User: What surface does this minibinder cover on its target, a pyridine nucleotide-disulphide oxidoreductase dimerisation domain-containing protein from Bacillales?

Target: MNDKTAKKLGIEIKSVYLEQETALFSPETIVMFKLVYDPTTLEILGGQIMSKVDLTATINTVSLAIQTRCTLEQLAYADFFFQPELNTPWNVINTAGLKALLQEKLM

Starting binder: MRRRFRRIYKAYRVRTKAELRRRLRELAELAPGEFFEEFFEAAERMPDDDVYFTFAFAVPRRRPR

Predicted starting complex, target first:
């Protein structure tokens, strides 16, 4: 516990959390996703995914974002099959990036 | 820009709520408690079924800069 408090005092972090349906045909299947970022640099620091559907490969996108120092804006607008005229489920990663931009009042 | 963080990357396939709670508690030692609060609450709502839980983090290195 004390290491967690010391780390928090040394580096400020923020996060956004969301739950959404993972399958168009099965609304009871939920993905839970949390995105963690540095509110000063807006760089991605982490993410967590939990679901009954195997979405483990999606964490590789978060891992790459950390390694490349992606920002919230880059994640929010990354081209993950976005089609602006369709009511399709958004990629949860794009949605998290957008939610974080709204939280920082950068949208 | 210097890398001031190390990465933690783990994936779990978790078969029971008890195991999920244990894994979440282990993760809470690595990051601030509010980081995982929603997942503790979500775990209480889930059936006692298989789940996939994955995460990737950068955490600060302990050495001063």
């Amino acid at each position: 516990m004390n290491d967690k408090t010391a780390k928090k005092l040394g580096i400020e972090i923020k996060s956004v959390y969301l739950e959404q349906e993972t399958a168009l045909f099965s609304p009871e299947t939920i993905v839970m996703f949390k995105l963690v970022y540095d509110p000063t640099t807006l760089e991605i620091l982490g993410g967590q995914i939990m679901s009954k559907v195997d979405l483990t490969a999606t964490i590789n996108t978060v891992s790459l974002a950390i390694q490349t120092r992606c920002t919230l804006e880059q994640l929010a607008y990354a081209d993950f099959f976005f089609q602006p005229e369709l009511n399709t489920p958004w990629n949860v990663i794009n949605t998290a990036g957008l939610k974080a931009l709204l939280q920082e009042k950068l949208m | 820009m210097r890398r001031r963080f190390r990465r933690i990357y783990k994936a779990y396939r978790v078969r029971t709520k008890a195991e999920l709670r244990r894994r979440l508690r282990e993760l809470a030692e690595l990051a601030p408690g509010e980081f995982f609060e929603e997942f503790f609450e979500a775990a209480e709502r889930m059936p006692d079924d298989d789940v996939y839980f994955t995460f990737a983090f950068a955490v600060p290195r302990r050495r001063p800069r």

Model: It covers a sheet edge, the adjoining sheet face and a neighbouring helix. The binder's second strand pairs with target Leu45 through Ser51, its second helix lies across the sheet, and its first strand meets the target helix. All structures and outcomes here are computed, not measured in an assay.

User: What does M46I+F55Q do, in a loop and the second strand?

Model: Computed binding is about level with the parent sequence, meaning the best design so far. Ile46 keeps methionine's contacts with target Met32 and Lys52. Gln55 still lies against target Gln48 and adds a hydrogen bond, without evident benefit.

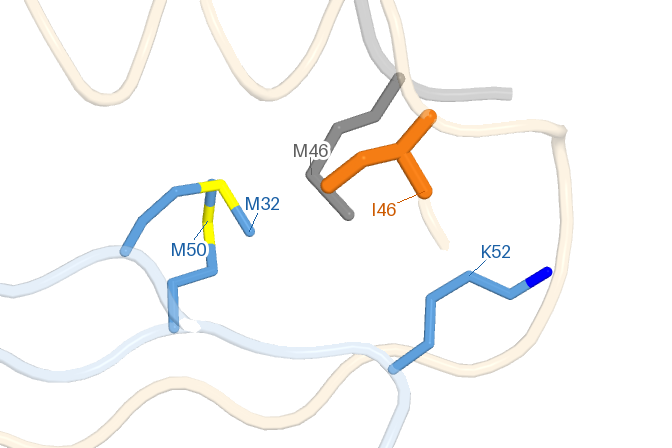
M46I is shown with the old side chain gray, the new one orange, and target Met32, Met50 and Lys52 blue. Only one of the repeated predictions is pictured each time, with dashes for its possible hydrogen bonds; the text follows the consensus of the predictions, so the two can differ.

User: And Y52G+F57R, both in the second strand?

Model: There is little predicted change. Glycine gives up tyrosine's backbone pairing with target Ser51 and most neighbouring contacts, while Arg57 meets target Gln48 instead of Gly46. The binder shifts, which may mask individual effects.

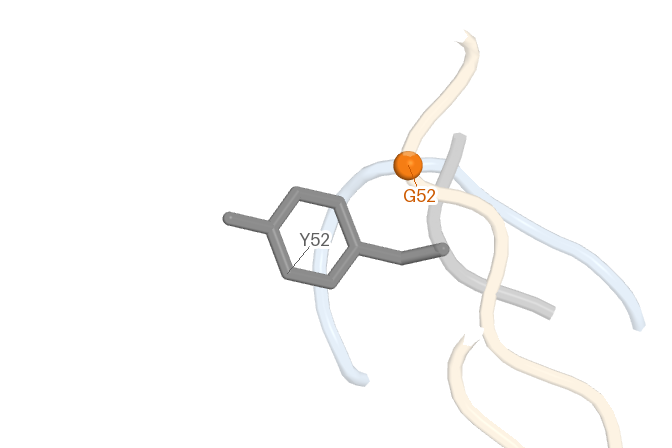
Y52G is shown with the old binder laid onto the new pose.

User: What about D49Q, in the loop before that strand?

Model: Computed binding holds steady. Neutral glutamine loses the salt bridge to target Lys52, suggesting that this charge pair contributes little.

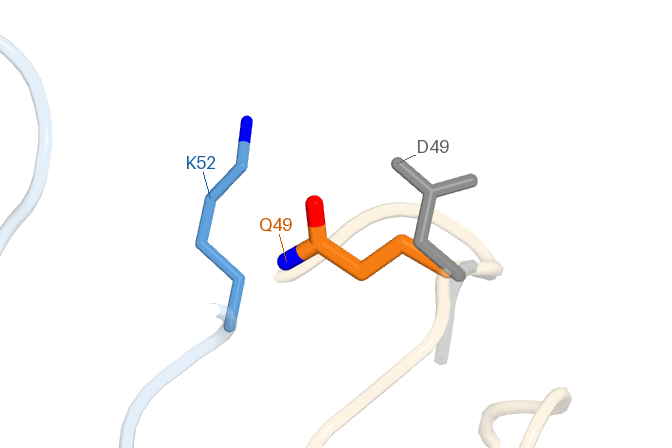
D49Q appears beside target Lys52.

User: How does F5A fare in the first strand?

Model: The prediction hardly moves. Alanine loses the ring's contact with target Ile11, while binder Pro60 picks up target Leu45.

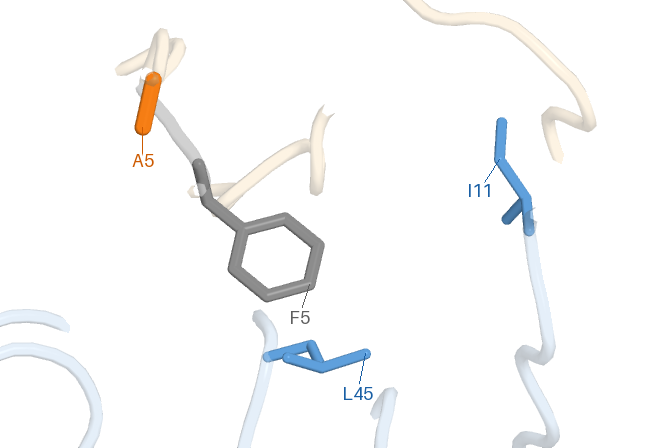
F5A is shown with target Ile11 and Leu45.

User: And R2T, near the amino terminus?

Model: Computed binding is essentially unchanged. Arginine and threonine both merely graze target Arg69.

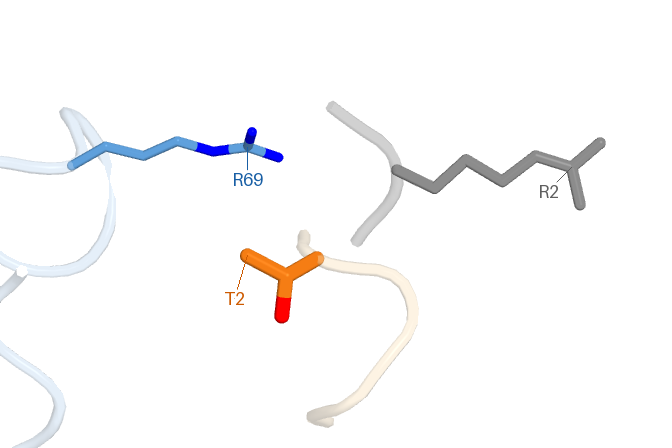
R2T appears with target Arg69, the old binder overlaid on the new pose.

User: What does A43V do in the second helix?

Model: It brings no clear predicted change. Valine rests against target Met50, which alanine scarcely reaches, but the added hydrophobic contact seems to count for little.

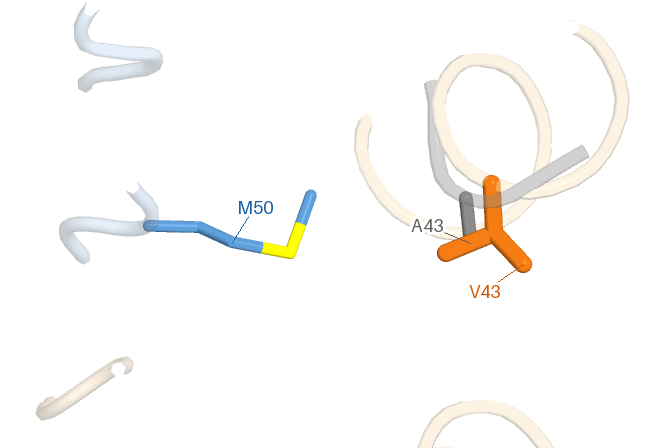
A43V is shown beside target Met50.

User: And M46L, in the following loop?

Model: Computed binding stays about level. Leucine contacts target Met50 in place of Met32 and Lys52, plausibly an even exchange.

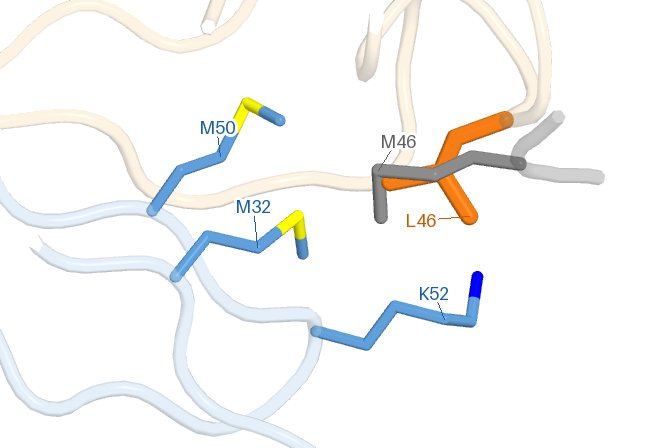
M46L appears with target Met32, Met50 and Lys52.

User: What about A42E, in the second helix?

Model: The predicted effect is neutral. Glutamate keeps alanine's contact with target Met32 and also reaches Met50, while contacts elsewhere with target Ile11, Phe33 and Leu45 drop away.

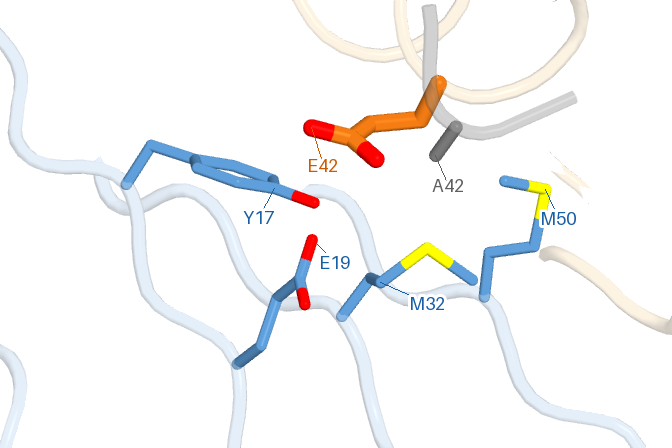
A42E is shown with target Tyr17, Glu19, Met32 and Met50.

User: And P60R, late in the second strand?

Model: Computed binding is much the same, so the starting binder remains the parent sequence. Arginine trades proline's contact with target Ile11 for one with Leu45 and a salt bridge to target Glu43. The binder shifts, and its Tyr52 leaves target Val53.

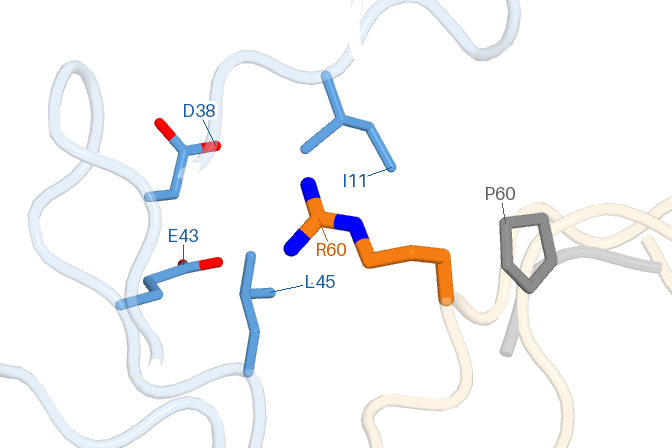
P60R appears with target Ile11, Asp38, Glu43 and Leu45, the old binder overlaid on the new pose.

User: What does R7L do in the first strand?

Model: Computed binding goes up, and the mutation is carried forward. Arginine lies against target Gln67, whereas leucine meets target Ile66. A compact hydrophobic side chain probably suits this nonpolar spot on the helix better than a long, charged one.

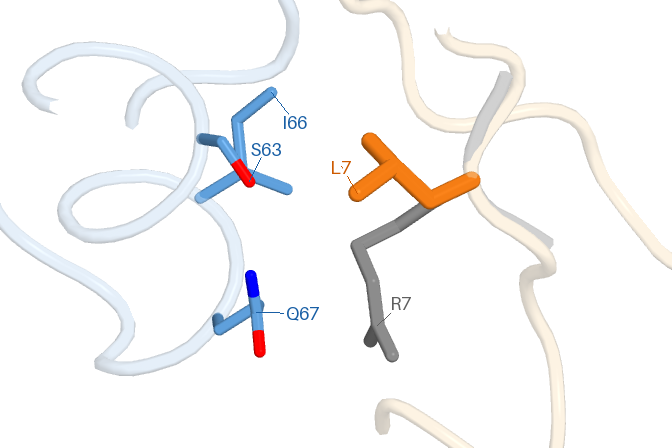
R7L is shown with target Ser63, Ile66 and Gln67.

User: And E38M+T54D, in the second helix and second strand?

Model: The pair gives a predicted loss and is dropped. Met38 still touches target Tyr17 but loses the salt bridge to target Lys34. Asp54 keeps threonine's backbone pairing with target Ile49, yet puts a charge against target Thr56 and Ile59, where shedding water may be costly. Either mutation could be responsible.

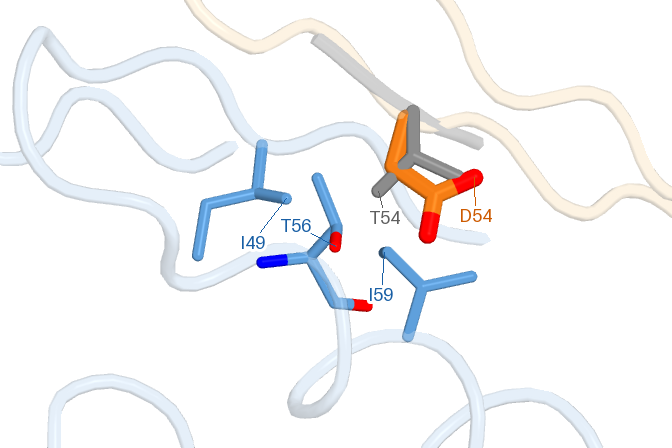
T54D appears with target Ile49, Thr56 and Ile59.

User: How about A56Q, further along the strand?

Model: Computed binding goes down, so alanine stays. Glutamine retains the backbone pairing with target Gly47 and the contact with Ile59, and extends to target Ser63. Binder Tyr9 loses that serine and binder Phe57 loses target Val36, which suggests crowding.

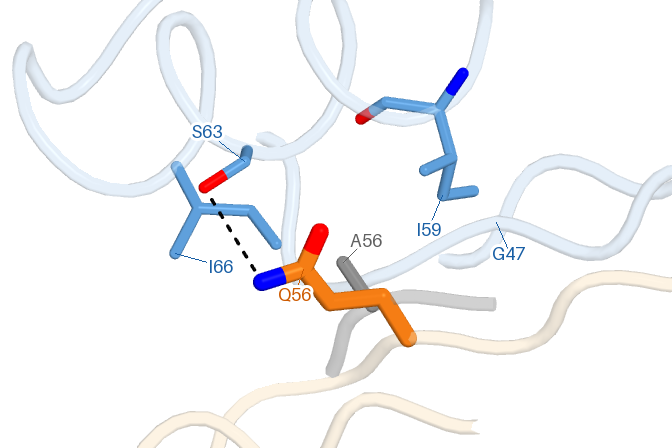
A56Q is shown with target Gly47, Ile59, Ser63 and Ile66.

User: And A58E, on the same strand?

Model: This is a predicted loss, and the parent sequence stands. Glutamate keeps the backbone pairing with target Leu45 and adds one with target Met1, but brings a charge against hydrophobic target Ile66, probably a poor match. Binder Tyr9 and Pro60 also lose their contacts with target Ser63 and Ile11, respectively.

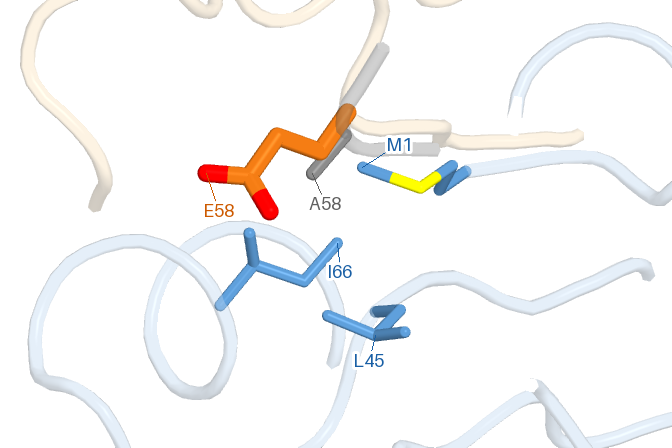
A58E appears with target Met1, Leu45 and Ile66.

User: What does F39I do in the second helix?

Model: It gives a predicted gain and joins the parent sequence. Phenylalanine spans target Tyr17, Met32, Phe33, Lys34, Gln48 and Met50, of which isoleucine keeps only Gln48 and Met50. Meanwhile binder Phe35, Glu38 and Met46 gain contacts with target Gln48, Lys34 and Met50, respectively. The smaller side chain may let its neighbours settle closer.

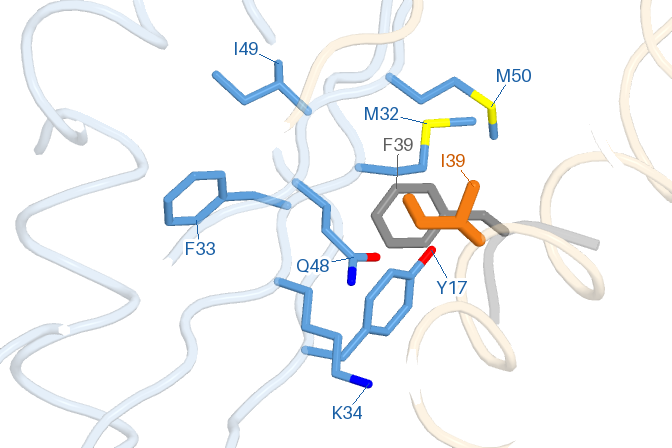
F39I is shown with target residues including Tyr17, Met32, Gln48 and Met50.

User: And I39F+F53I, reversing that mutation while changing the second strand?

Model: Computed binding goes up, and both are kept. Phe39 regains its broad footprint, and its neighbours' added contacts disappear. Ile53 only brushes target Gln48, Ile49 and Met50, whereas Phe53 rests on Met50. This design differs from the earlier R7L parent only by F53I, so that mutation appears helpful alongside Phe39, though the contacts do not explain why.

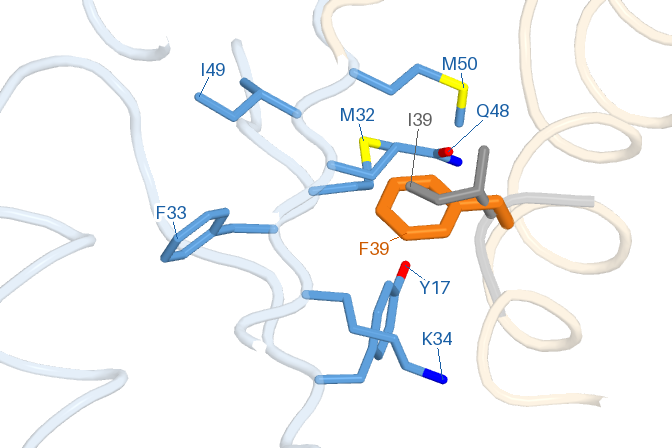
I39F appears with target residues including Tyr17, Met32, Gln48 and Met50.

User: What about F35M, early in the second helix?

Model: Computed binding barely changes, so phenylalanine stays. Methionine preserves the backbone hydrogen bond with target Lys34 but leans on target Ile13 instead of that lysine.

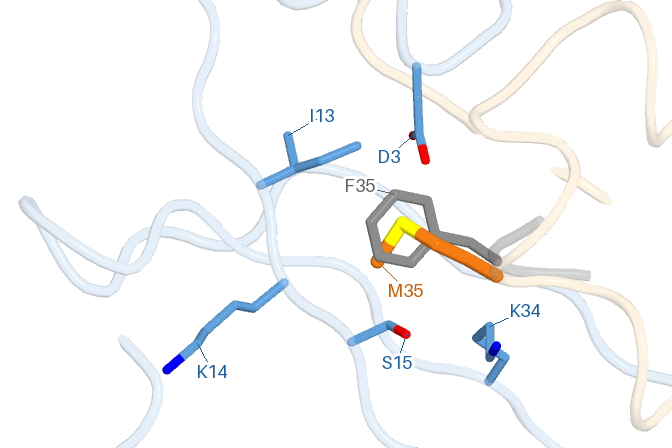
F35M is shown with target Asp3, Ile13, Lys14, Ser15 and Lys34.

User: And F5E+D49A, in the first strand and the loop before the second?

Model: Computed binding goes down, and neither is kept. In this parent sequence, Phe5 lies against target Ile66 and Arg69, and glutamate replaces that packing with a salt bridge to Arg69. Ala49 loses only a glancing contact with target Lys52. Lost hydrophobic cover may matter, but the trial does not separate the mutations, and F5A is tolerated in the starting binder, where the ring sits elsewhere.

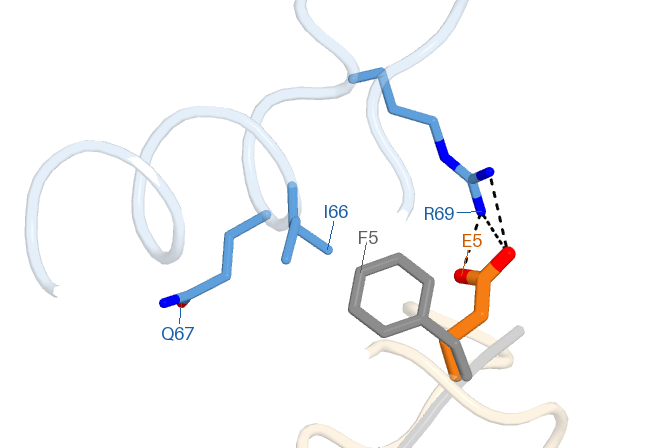
F5E appears with target Ile66, Gln67 and Arg69.

User: What does E38M+F55W do, in the second helix and second strand?

Model: It causes a large predicted loss and is dropped. No reliable bound arrangement emerges, so the new contacts are unknown. Methionine cannot form Glu38's salt bridge to target Lys34, and tryptophan may be too bulky for Phe55's place against target Gln48, but neither mutation is tested alone.

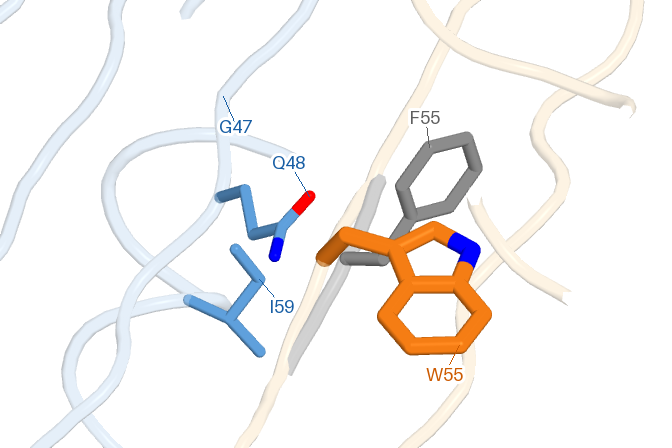
F55W is shown with target Gly47, Gln48 and Ile59.

User: Which design comes out best overall?

Model: The starting binder with R7L+F53I, whose predicted binding is far better than at the start.

Final binder: MRRRFRLIYKAYRVRTKAELRRRLRELAELAPGEFFEEFFEAAERMPDDDVYITFAFAVPRRRPR

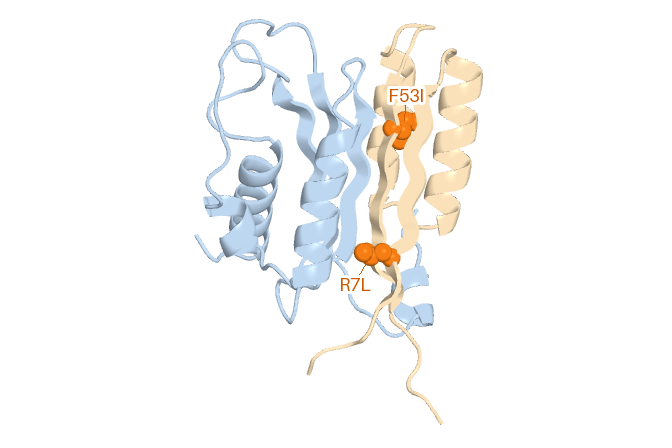
The final complex shows the target pale blue and the binder pale orange, with side chains that differ from the start as orange spheres.

User: So what does this target want from a binder?

Model: The predictions favor a strand that pairs with the target's sheet edge through binder positions 52, 54, 56 and 58. Small alanines suit 56 and 58, better than glutamine and glutamate respectively. Toward target Ile66, they favor hydrophobic leucine at binder position 7, and possibly phenylalanine at 5.

Near target Met50, isoleucine at either binder position 39 or 53 is preferred to phenylalanine at both, so more contact is not always better. The predictions also support keeping binder Glu38 opposite target Lys34, an uncharged Thr54 and nothing bulkier than phenylalanine at 55, though that evidence comes from paired mutations. Binder positions 2, 35, 42, 43, 46, 49 and 60 tolerate the single mutations tried, with no predicted gain.